The surface covered by this nanobody ran across several strands of a small protein and onto the neighbouring helices and loops, taking in aromatic and aliphatic side chains with charged ones around the rim. The target was a DUF5678 domain-containing protein from unclassified Betaproteobacteria, possibly just one domain of it.

Target sequence: MNPAQEAALGRLDASREMFFHEYPNQWIAVNANGTVRAAERFDLLARQPGVDPESFVFAFVRVGARA

Starting nanobody (VHH): QVQLVESGGGLVQAGGSLRLSCAASGNISSLYSMGWYRQTPGSQRELVATIEAVGGRFAGNTNYVDSVKGRFTISGDNAKNTVYLQMSSLKPEDTAVYYCNLLQLMGEMLIANEYWGQGTQVTVSS

Computed backbone of the complex, before any changes:
């Protein structure tokens, strides 16, 4: 993981509650600048223009799973 | 940890074929998908094809970018933890370094842990 992705991961972690509320059960991509992209499937997300796998961190925002 | 070893790149004339291989080793118990990206100098890595895992097996959906549909096929061999990219009807614009990619989903919010191969050069001459 390079420095840009480490910064992106930090932003993702800092905003976890927002992601659970705004992007339930979606794939998200976040970069160091706070840019967020989302899609229902990983391949649709990864194909979006500007979603650079070397600068974005990907996550699936899992909600609705019963604990 | 996970290691990816790519092979099968090379020089080929337009209209030709190549098969890329990517063998995964290490702990892939949380495997979500494997796939191929490609990159030309000065550009970002671009998705080419993906194959999703279902229950740790390469039995899920396959997806392709439009520019390779009908020409490239991604497949997997579960016994070898290996994926293949069969490339046919190759064009000069397919010239790139091809990277194998593996994703595992881990943690509370399922963060994708990414693993990359070393890259293999594919050169298609006109």
């Amino acid at each position: 993981m390079n420095p840009a992705q480490e910064a992106a991961l930090g932003r993702l972690d800092a905003s976890r509650e927002m992601f659970f509320h705004e992007y339930p059960n979606q794939w998200i991509a976040v970069n160091a600048n706070g840019t967020v992209r989302a899609a229902e499937r990983f391949d649709l997300l990864a194909r979006q223009p500007g979603v650079d796998p070397e600068s974005f961190v990907f996550a699936f925002v899992r909600v609705g799973a019963r604990a | 940890q996970v290691q990816l070893v790519e092979s099968g790149g090379g020089l080929v004339q337009a209209g030709g074929s190549l098969r890329l291989s990517c063998a995964a080793s290490g702990n892939i118990s949380s495997l979500y998908s494997m796939g191929w990206y490609r990159q030309t100098p000065g550009s970002q890595r671009e998705l080419v094809a993906t194959i999703e895992a279902v229950g740790g097996r390469f039995a899920g959906n396959t997806n392709y970018v439009d520019s390779v549909k009908g020409r490239f096929t991604i497949s997997g061999d579960n016994a070898k933890n290996t994926v293949y990219l069969q490339m046919s009807s190759l064009k000069p614009e397919d010239t790139a370094v091809y990277y194998c990619n593996l994703l595992q989903l881990m943690g509370e919010m399922l963060i994708a842990n990414e693993y990359w191969g070393q890259g293999t050069q594919v050169t298609v001459s006109s």

Residues are numbered sequentially along each chain, without an antibody numbering scheme. Nothing was assayed, and every structure and effect on binding here was a model's prediction.

In the starting pose, the binder's CDR3 lay along a target strand, with Leu110 and Ala112 hydrogen bonding backbone to backbone with the target's Phe60 and Phe58, respectively. The binder's framework met the target around Asp43, Arg47 and the loop from Val51 to Glu54. A script chose the replacements, and each variant was built on and compared with the incumbent, the best design up to that point.

## Asn113 to Arg

In the Asn113 to Arg variant, predicted recognition of the target was better. Neither side chain held a steady contact from this CDR3 position, but the pose shifted. The binder's Met109 picked up the target's Leu9 and Asp13, and its Ile111 reached Val57. In the framework, Tyr37 and Gln44 let go of the target's Val51 to Pro53 stretch. The benefit was probably indirect, arising from how the binder sat. This variant became the incumbent.

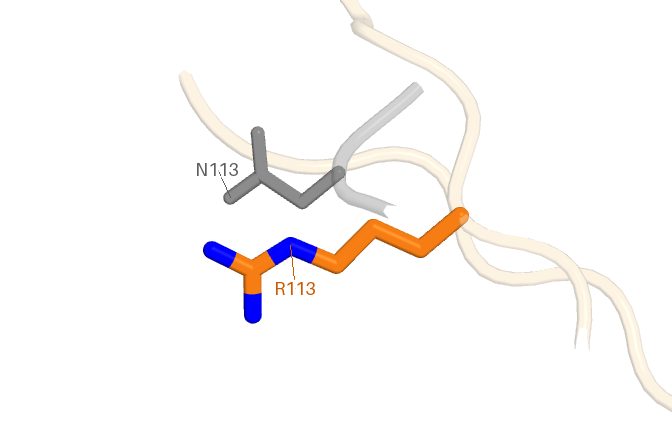
Asn113 to Arg, with the old side chain gray and the new one orange; target residues, blue in these close-ups, are too distant to appear here. Each close-up shows one of several predicted models, with close polar atoms joined by dashes; a bond that most other predictions lack is treated as absent in the text.

## Ser33 to Ile

Per the run, Ser33 to Ile appeared to compromise predicted binding severely. Serine in CDR1 had no steady partner, whereas isoleucine packed against the target's Trp27 and Phe42. The pose moved, however. The binder's Tyr32 lost Trp27, and its Met109 traded the target's Leu9 and Asp13 for Phe20, while framework contacts formed with the target's Asp43 and Arg47. The local chemistry looked reasonable, so the cost may have come from the rearrangement in this background. Ser33 stayed.

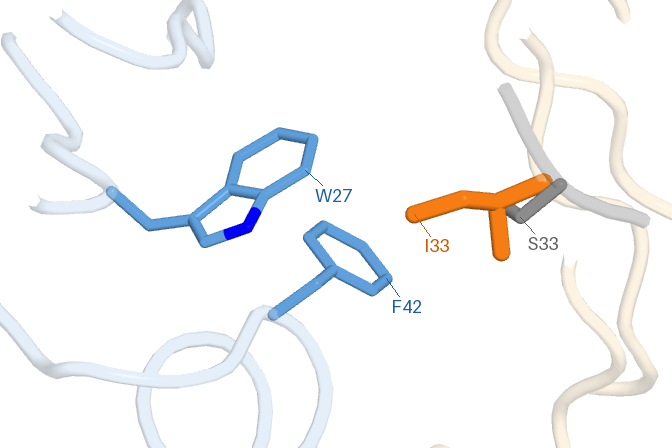
Ser33 to Ile beside the target's Trp27 and Phe42, with the old binder laid onto the new pose.

## Leu110 to Met

Carrying Leu110 to Met, the modelled complex appeared less stable than the incumbent's. Both CDR3 residues made the backbone hydrogen bond to the target's Phe60 and packed on Phe60 and Arg62, so the contacts did not explain the drop. Methionine's greater flexibility may have made it costlier to hold in place.

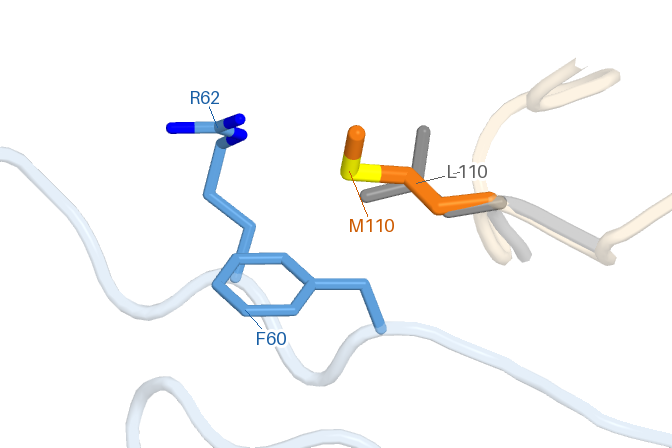
Leu110 to Met with the target's Phe60 and Arg62.

## Leu103 to Pro

I'd call Leu103 to Pro a heavy loser for predicted binding. In the incumbent, this CDR3 leucine rested on the target's Trp27 and Phe42. With proline, the binder could not be placed on the target with any confidence. Proline lacks both leucine's reach and a backbone NH, so it plausibly removed packing and distorted the base of the loop together.

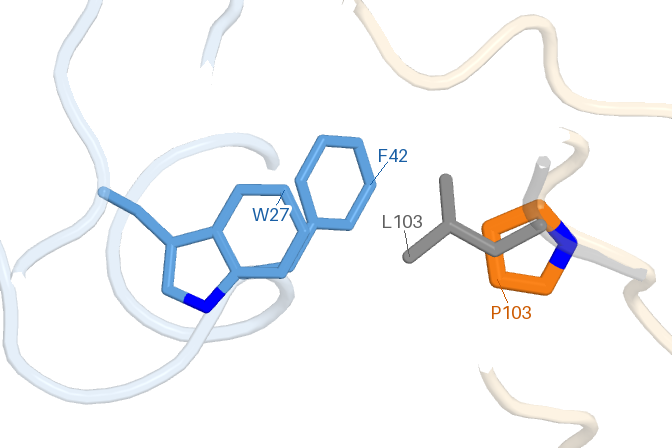
Leu103 to Pro near the target's Trp27 and Phe42, with the variant laid onto the earlier design's pose.

## Leu103 to Ile

In the Leu103 to Ile variant, computed recognition was poorer. Isoleucine kept the target's Phe42 but lost Trp27. New contacts to that tryptophan, a hydrogen bond from the binder's Tyr32 and packing from its Ala112, did not make up the difference. Leucine branches one carbon farther from the backbone, and that shape seemed to suit these rings better. Leu103 was retained.

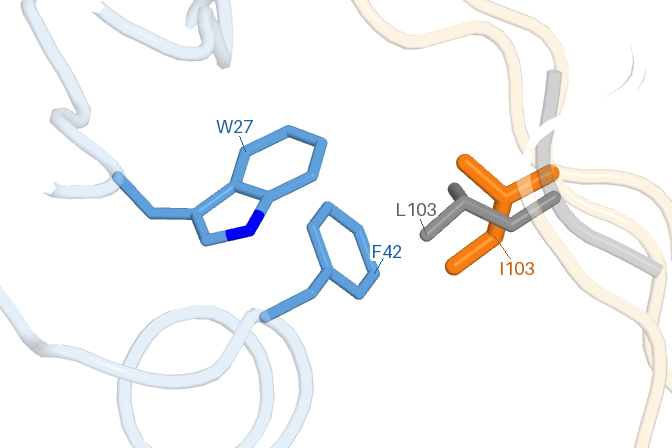
Leu103 to Ile with the target's Trp27 and Phe42.

## Glu114 to Pro

The run predicted that Glu114 to Pro boosted binding. In the incumbent's pose, this CDR3 glutamate packed on the target's Phe42 and formed a salt bridge with Arg47. Proline packed on the target's Met1 instead, and the pose shifted. The binder's Tyr32 gained Phe42, and its Tyr37 and Gln44 recovered Pro53 and Asp52. Meanwhile, its Leu105 lost Trp27 and its Met109 lost Leu9 and Asp13.

My inference is that a rigid, nonpolar residue at the end of CDR3 favored a better overall seating, worth more than the salt bridge. Pro114 joined Arg113 in the incumbent.

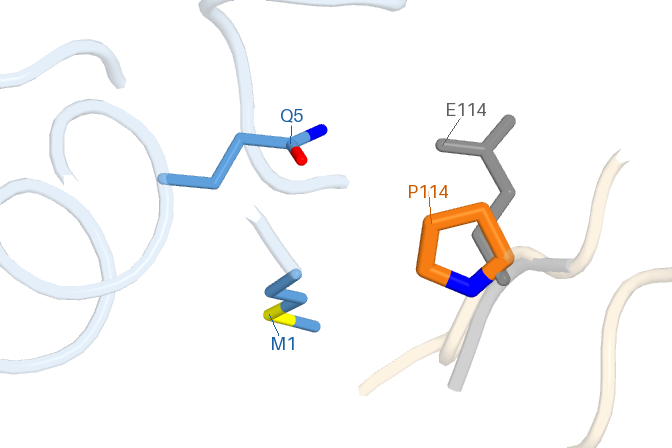
Glu114 to Pro near the target's Met1 and Gln5, with the old binder laid onto the new pose.

## Ile111 to Val

With Ile111 to Val, the predicted complex appeared about as stable as the incumbent's. This CDR3 isoleucine touched the target's helical Leu9 and Leu12, while valine, one carbon smaller, kept only Leu9. The Leu12 contact was apparently dispensable from this position. With no gain, Ile111 stayed.

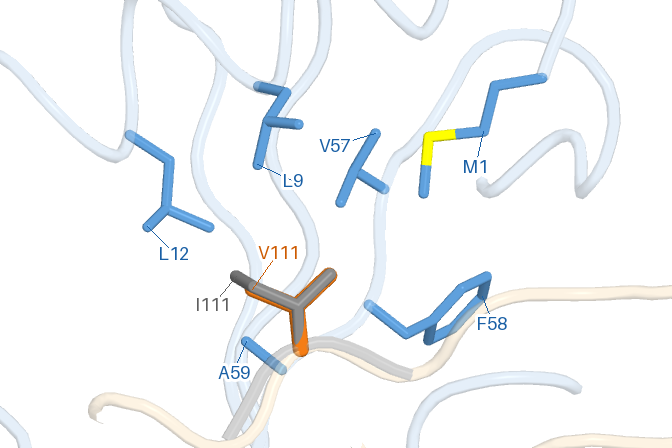
Ile111 to Val among the target's Met1, Leu9, Leu12 and Val57 to Ala59.

## Ser33 to Ile, with Pro114 present

On this incumbent, I'd call Ser33 to Ile a winner for predicted binding. Again, a serine with no steady contact gave way to an isoleucine packed on the target's Trp27 and Phe42, but now the pose held. The binder's Thr50 gained Phe42 and its Leu105 regained Trp27, while its Tyr32 left both rings and its Ala112 left Trp27.

The only sequence difference from the earlier attempt was Pro114, which probably seated the binder so that isoleucine could cover the aromatic patch without disturbing the rest. A replacement rejected in one background can deserve another try once the pose has changed. Ile33 was carried forward.

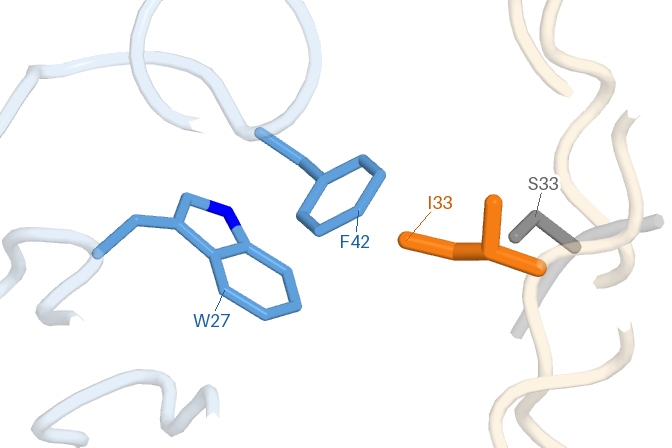
Ser33 to Ile against the target's Trp27 and Phe42.

## Gly107 to Tyr

In the Gly107 to Tyr variant, predicted recognition was far poorer. This CDR3 glycine only grazed the target's Arg62, and tyrosine found no steady partner. Nearby, the binder's Met109 came off the target's Leu12, Phe20 and Ala59. Glycine allows backbone angles that other residues resist, so tyrosine may have reshaped the loop and pulled the methionine away.

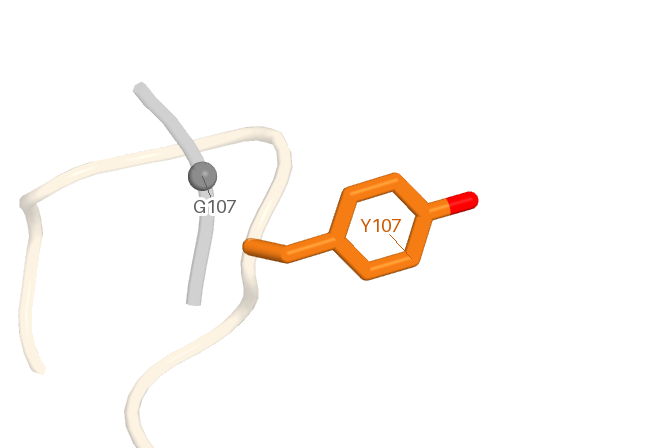
Gly107 to Tyr, with the old binder laid onto the new pose and no target residue near enough to draw.

## Arg113 to Thr

Per the run, Arg113 to Thr appeared neutral for predicted binding. The binder's arginine brushed the target's Met1, Glu6 and Leu9, and threonine brushed only Met1. Although arginine had helped earlier, neither its charge nor its length seemed necessary in this background. It remained in the incumbent.

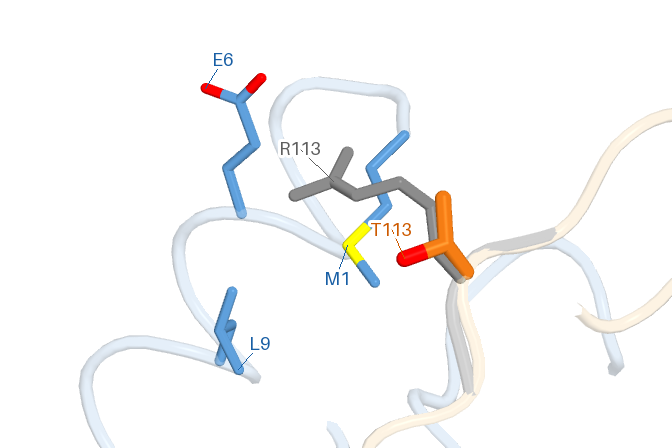
Arg113 to Thr near the target's Met1, Glu6 and Leu9.

## Glu108 to Asp

Carrying Glu108 to Asp, the computed complex appeared about as stable as the incumbent's. This CDR3 glutamate made only glancing contact with the target's Arg16 and Arg62, whereas the shorter aspartate formed a salt bridge with Arg16. Ion pairs at an interface's rim compete with water and often net little, which may be why nothing was gained.

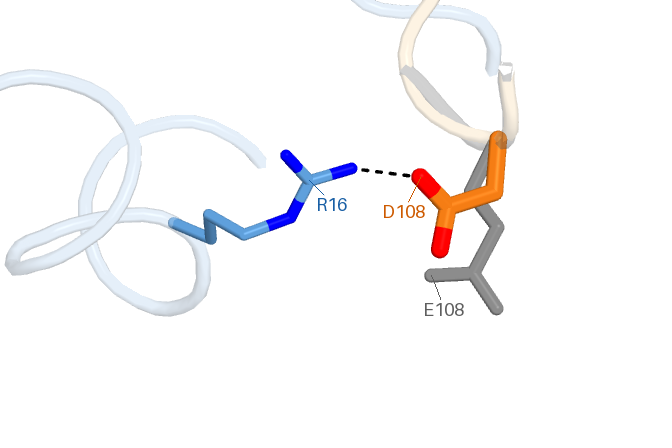
Glu108 to Asp with the target's Arg16.

## Pro114 to Gln

I'd call Pro114 to Gln a loser for modelled binding. Proline's packing on the target's Met1 was exchanged for packing on Phe58 and a hydrogen bond to the backbone of Pro53. The binder's Asn63 also hydrogen bonded to the target's Asp43, and its Leu103 reached Trp27 and Phe58, though its Leu110 stopped packing on Phe60. The added contacts evidently did not compensate, which fitted the idea that proline's rigidity mattered.

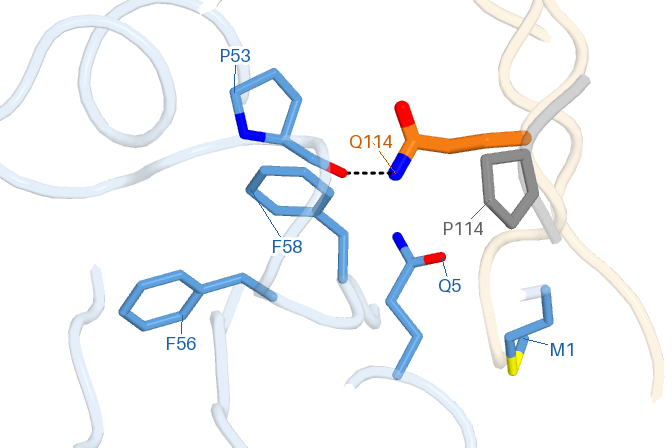
Pro114 to Gln among the target's Met1, Gln5, Pro53, Phe56 and Phe58.

## Glu108 to Trp

In the Glu108 to Trp variant, predicted recognition was intact. Glutamate's light touch on the target's Arg16 and Arg62 gave way to a backbone hydrogen bond with Arg62, and the binder's Gly107 made one too. The indole itself found no steady packing. Since a large aromatic did about as well as either acid, this side chain probably contributed little. Glu108 stayed.

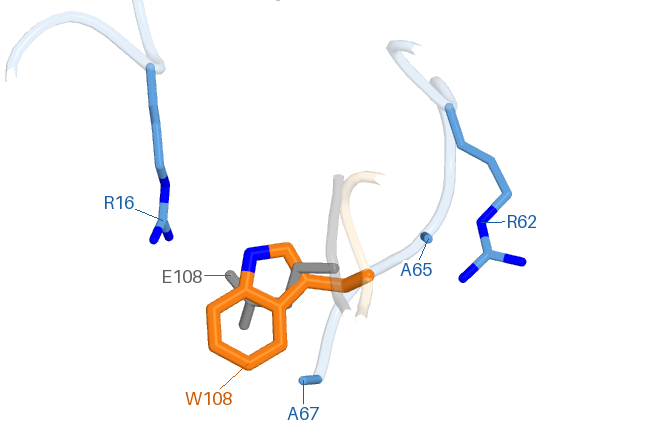
Glu108 to Trp near the target's Arg16, Arg62, Ala65 and Ala67.

## Arg113 to Trp

The run predicted Arg113 to Trp to be roughly neutral for binding. Tryptophan packed on the target's Met1 and Leu9, which the binder's arginine had only skimmed, yet earned nothing for it. With arginine, threonine and tryptophan all comparable, this looked like a permissive edge position. Arg113 was kept.

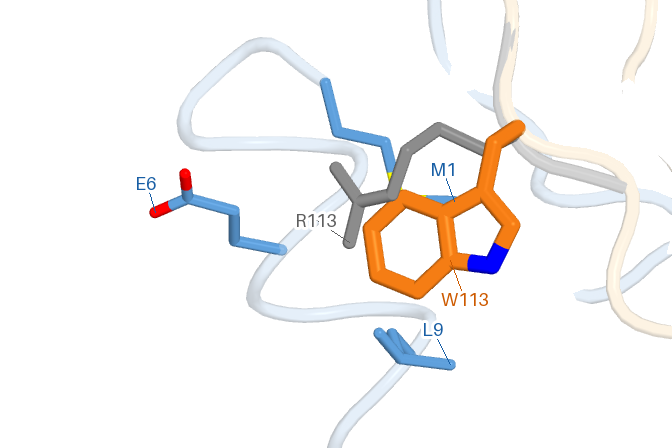
Arg113 to Trp beside the target's Met1, Glu6 and Leu9.

## Leu105 to Phe

With Leu105 to Phe, the modelled complex appeared less stable than the incumbent's. Both CDR3 side chains packed on the target's Trp27, and the contacts offered no explanation. A flat, rigid ring may simply have fitted that spot less well than leucine.

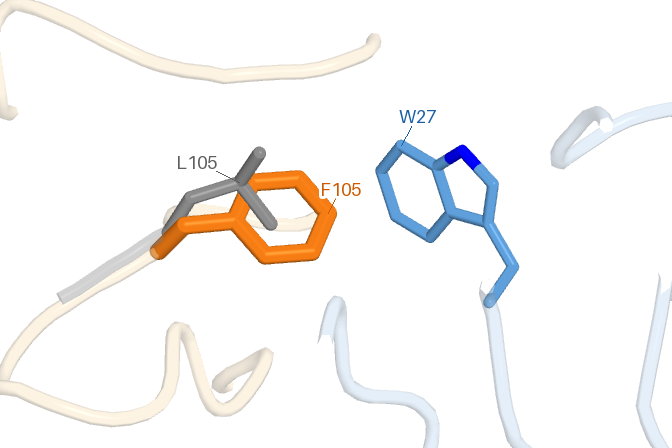
Leu105 to Phe against the target's Trp27.

## Pro114 to Asp

I'd call Pro114 to Asp a big loser for predicted binding. Aspartate hydrogen bonded to the target's Gln5 but gave up the packing on Met1. It also freed the binder's backbone and put a charge near nonpolar surface, either of which could have been costly. Proline had now outperformed glutamate, glutamine and aspartate, all more flexible and more polar.

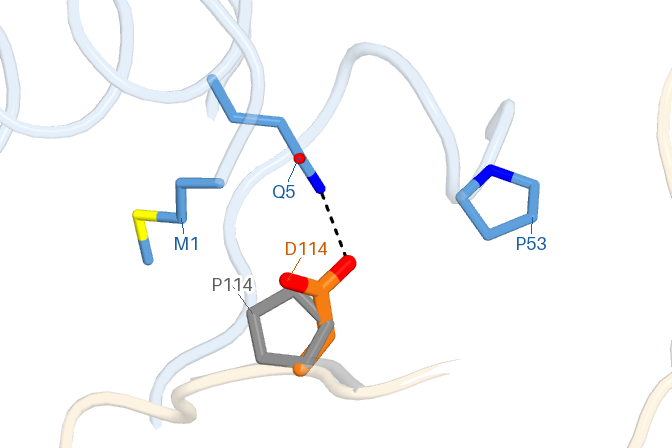
Pro114 to Asp near the target's Met1, Gln5 and Pro53.

## Met109 to Asp

In the Met109 to Asp variant, computed recognition was poorer. This CDR3 methionine lay in a hydrophobic pocket formed by the target's Leu12, Phe20, Ala59 and Val61. Aspartate abandoned it for a salt bridge with Arg16, and the binder's Leu110 lost its packing on Phe60 and Arg62. Farther off, the binder's Asn63 gained a hydrogen bond to Asp43, and its Leu103 gained Trp27 and Phe58. The ion pair was probably a poor trade for buried nonpolar surface.

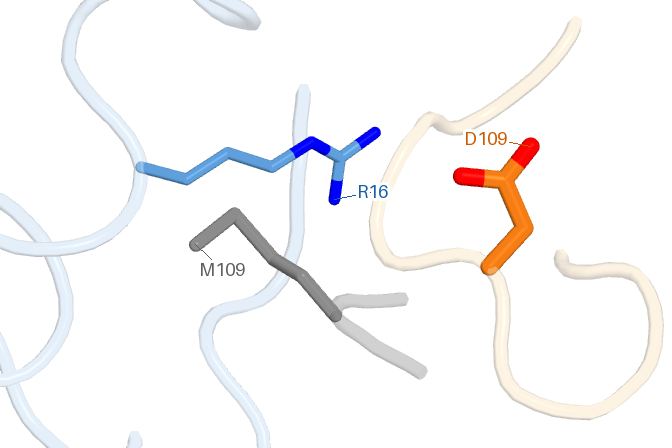
Met109 to Asp with the target's Arg16, the old binder laid onto the new pose.

## Ala112 to Val

Per the run, Ala112 to Val appeared to compromise predicted binding badly. Valine kept alanine's backbone hydrogen bond and packing with the target's Phe58, and added Trp27, so no lost contact accounted for the result. I suspect crowding, because the backbone pairing held this CDR3 position close to the target and may have left little room for a branched side chain.

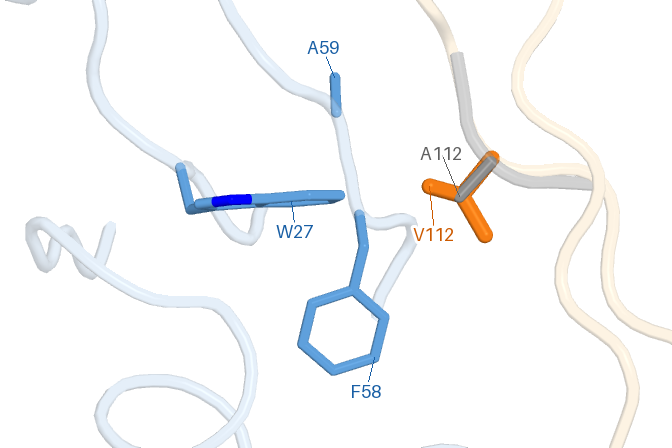
Ala112 to Val beside the target's Trp27, Phe58 and Ala59.

## Ile111 to Trp

Carrying Ile111 to Trp, the predicted complex appeared about as stable as the incumbent's. Tryptophan kept the target's Leu9 and swapped Leu12 for Met1, while the binder's Leu110 lost its packing on Phe60. Valine, isoleucine and tryptophan all reached Leu9 and fared alike, suggesting room for hydrophobic side chains of very different sizes. Ile111 remained.

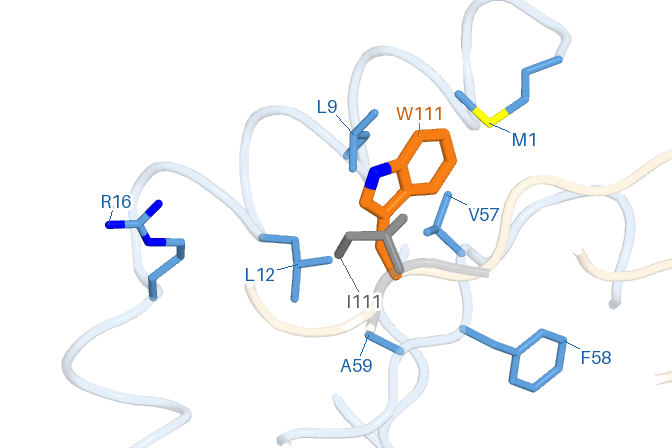
Ile111 to Trp among the target's Met1, Leu9, Leu12, Arg16 and Val57 to Ala59.

## What the target wants from a binder

The best design carried Ser33 to Ile, Asn113 to Arg and Glu114 to Pro. Its predicted binding was far better than the starting nanobody's, and its interface was modelled with confidence.

Final sequence: QVQLVESGGGLVQAGGSLRLSCAASGNISSLYIMGWYRQTPGSQRELVATIEAVGGRFAGNTNYVDSVKGRFTISGDNAKNTVYLQMSSLKPEDTAVYYCNLLQLMGEMLIARPYWGQGTQVTVSS

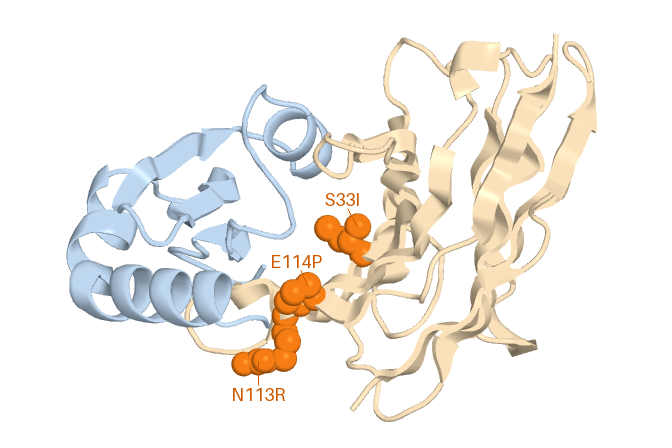
The final complex, with the target pale blue, the binder pale orange and the side chains that differ from the start as orange spheres.

The predictions favored a CDR3 paired backbone to backbone with the target's Phe58 and Phe60, with well-fitted nonpolar side chains around it. On the binder, that meant leucine at 110, a small alanine at 112, and methionine at 109 to fill the target's pocket of Leu12, Phe20, Ala59 and Val61. Glycine at 107 and proline at 114 seemed to support this arrangement.

The target's Trp27 and Phe42 were best covered by aliphatic residues: the binder's Leu103, Leu105 and, once Pro114 was present, Ile33. The framework added packing on the target's Pro53 and salt bridges from its own Arg45 and Asp66 to the target's Glu54 and Arg47, though none of those positions was varied. Binder positions 108, 111 and 113 were forgiving in the later designs, with only hydrophobic residues tried at 111.

The predictions argued against extra bulk at binder positions 105, 107 and 112, proline at 103, and even the conservative swaps tried at 103 and 110. They also argued against giving up nonpolar packing at 109 or 114 for a new hydrogen bond or salt bridge.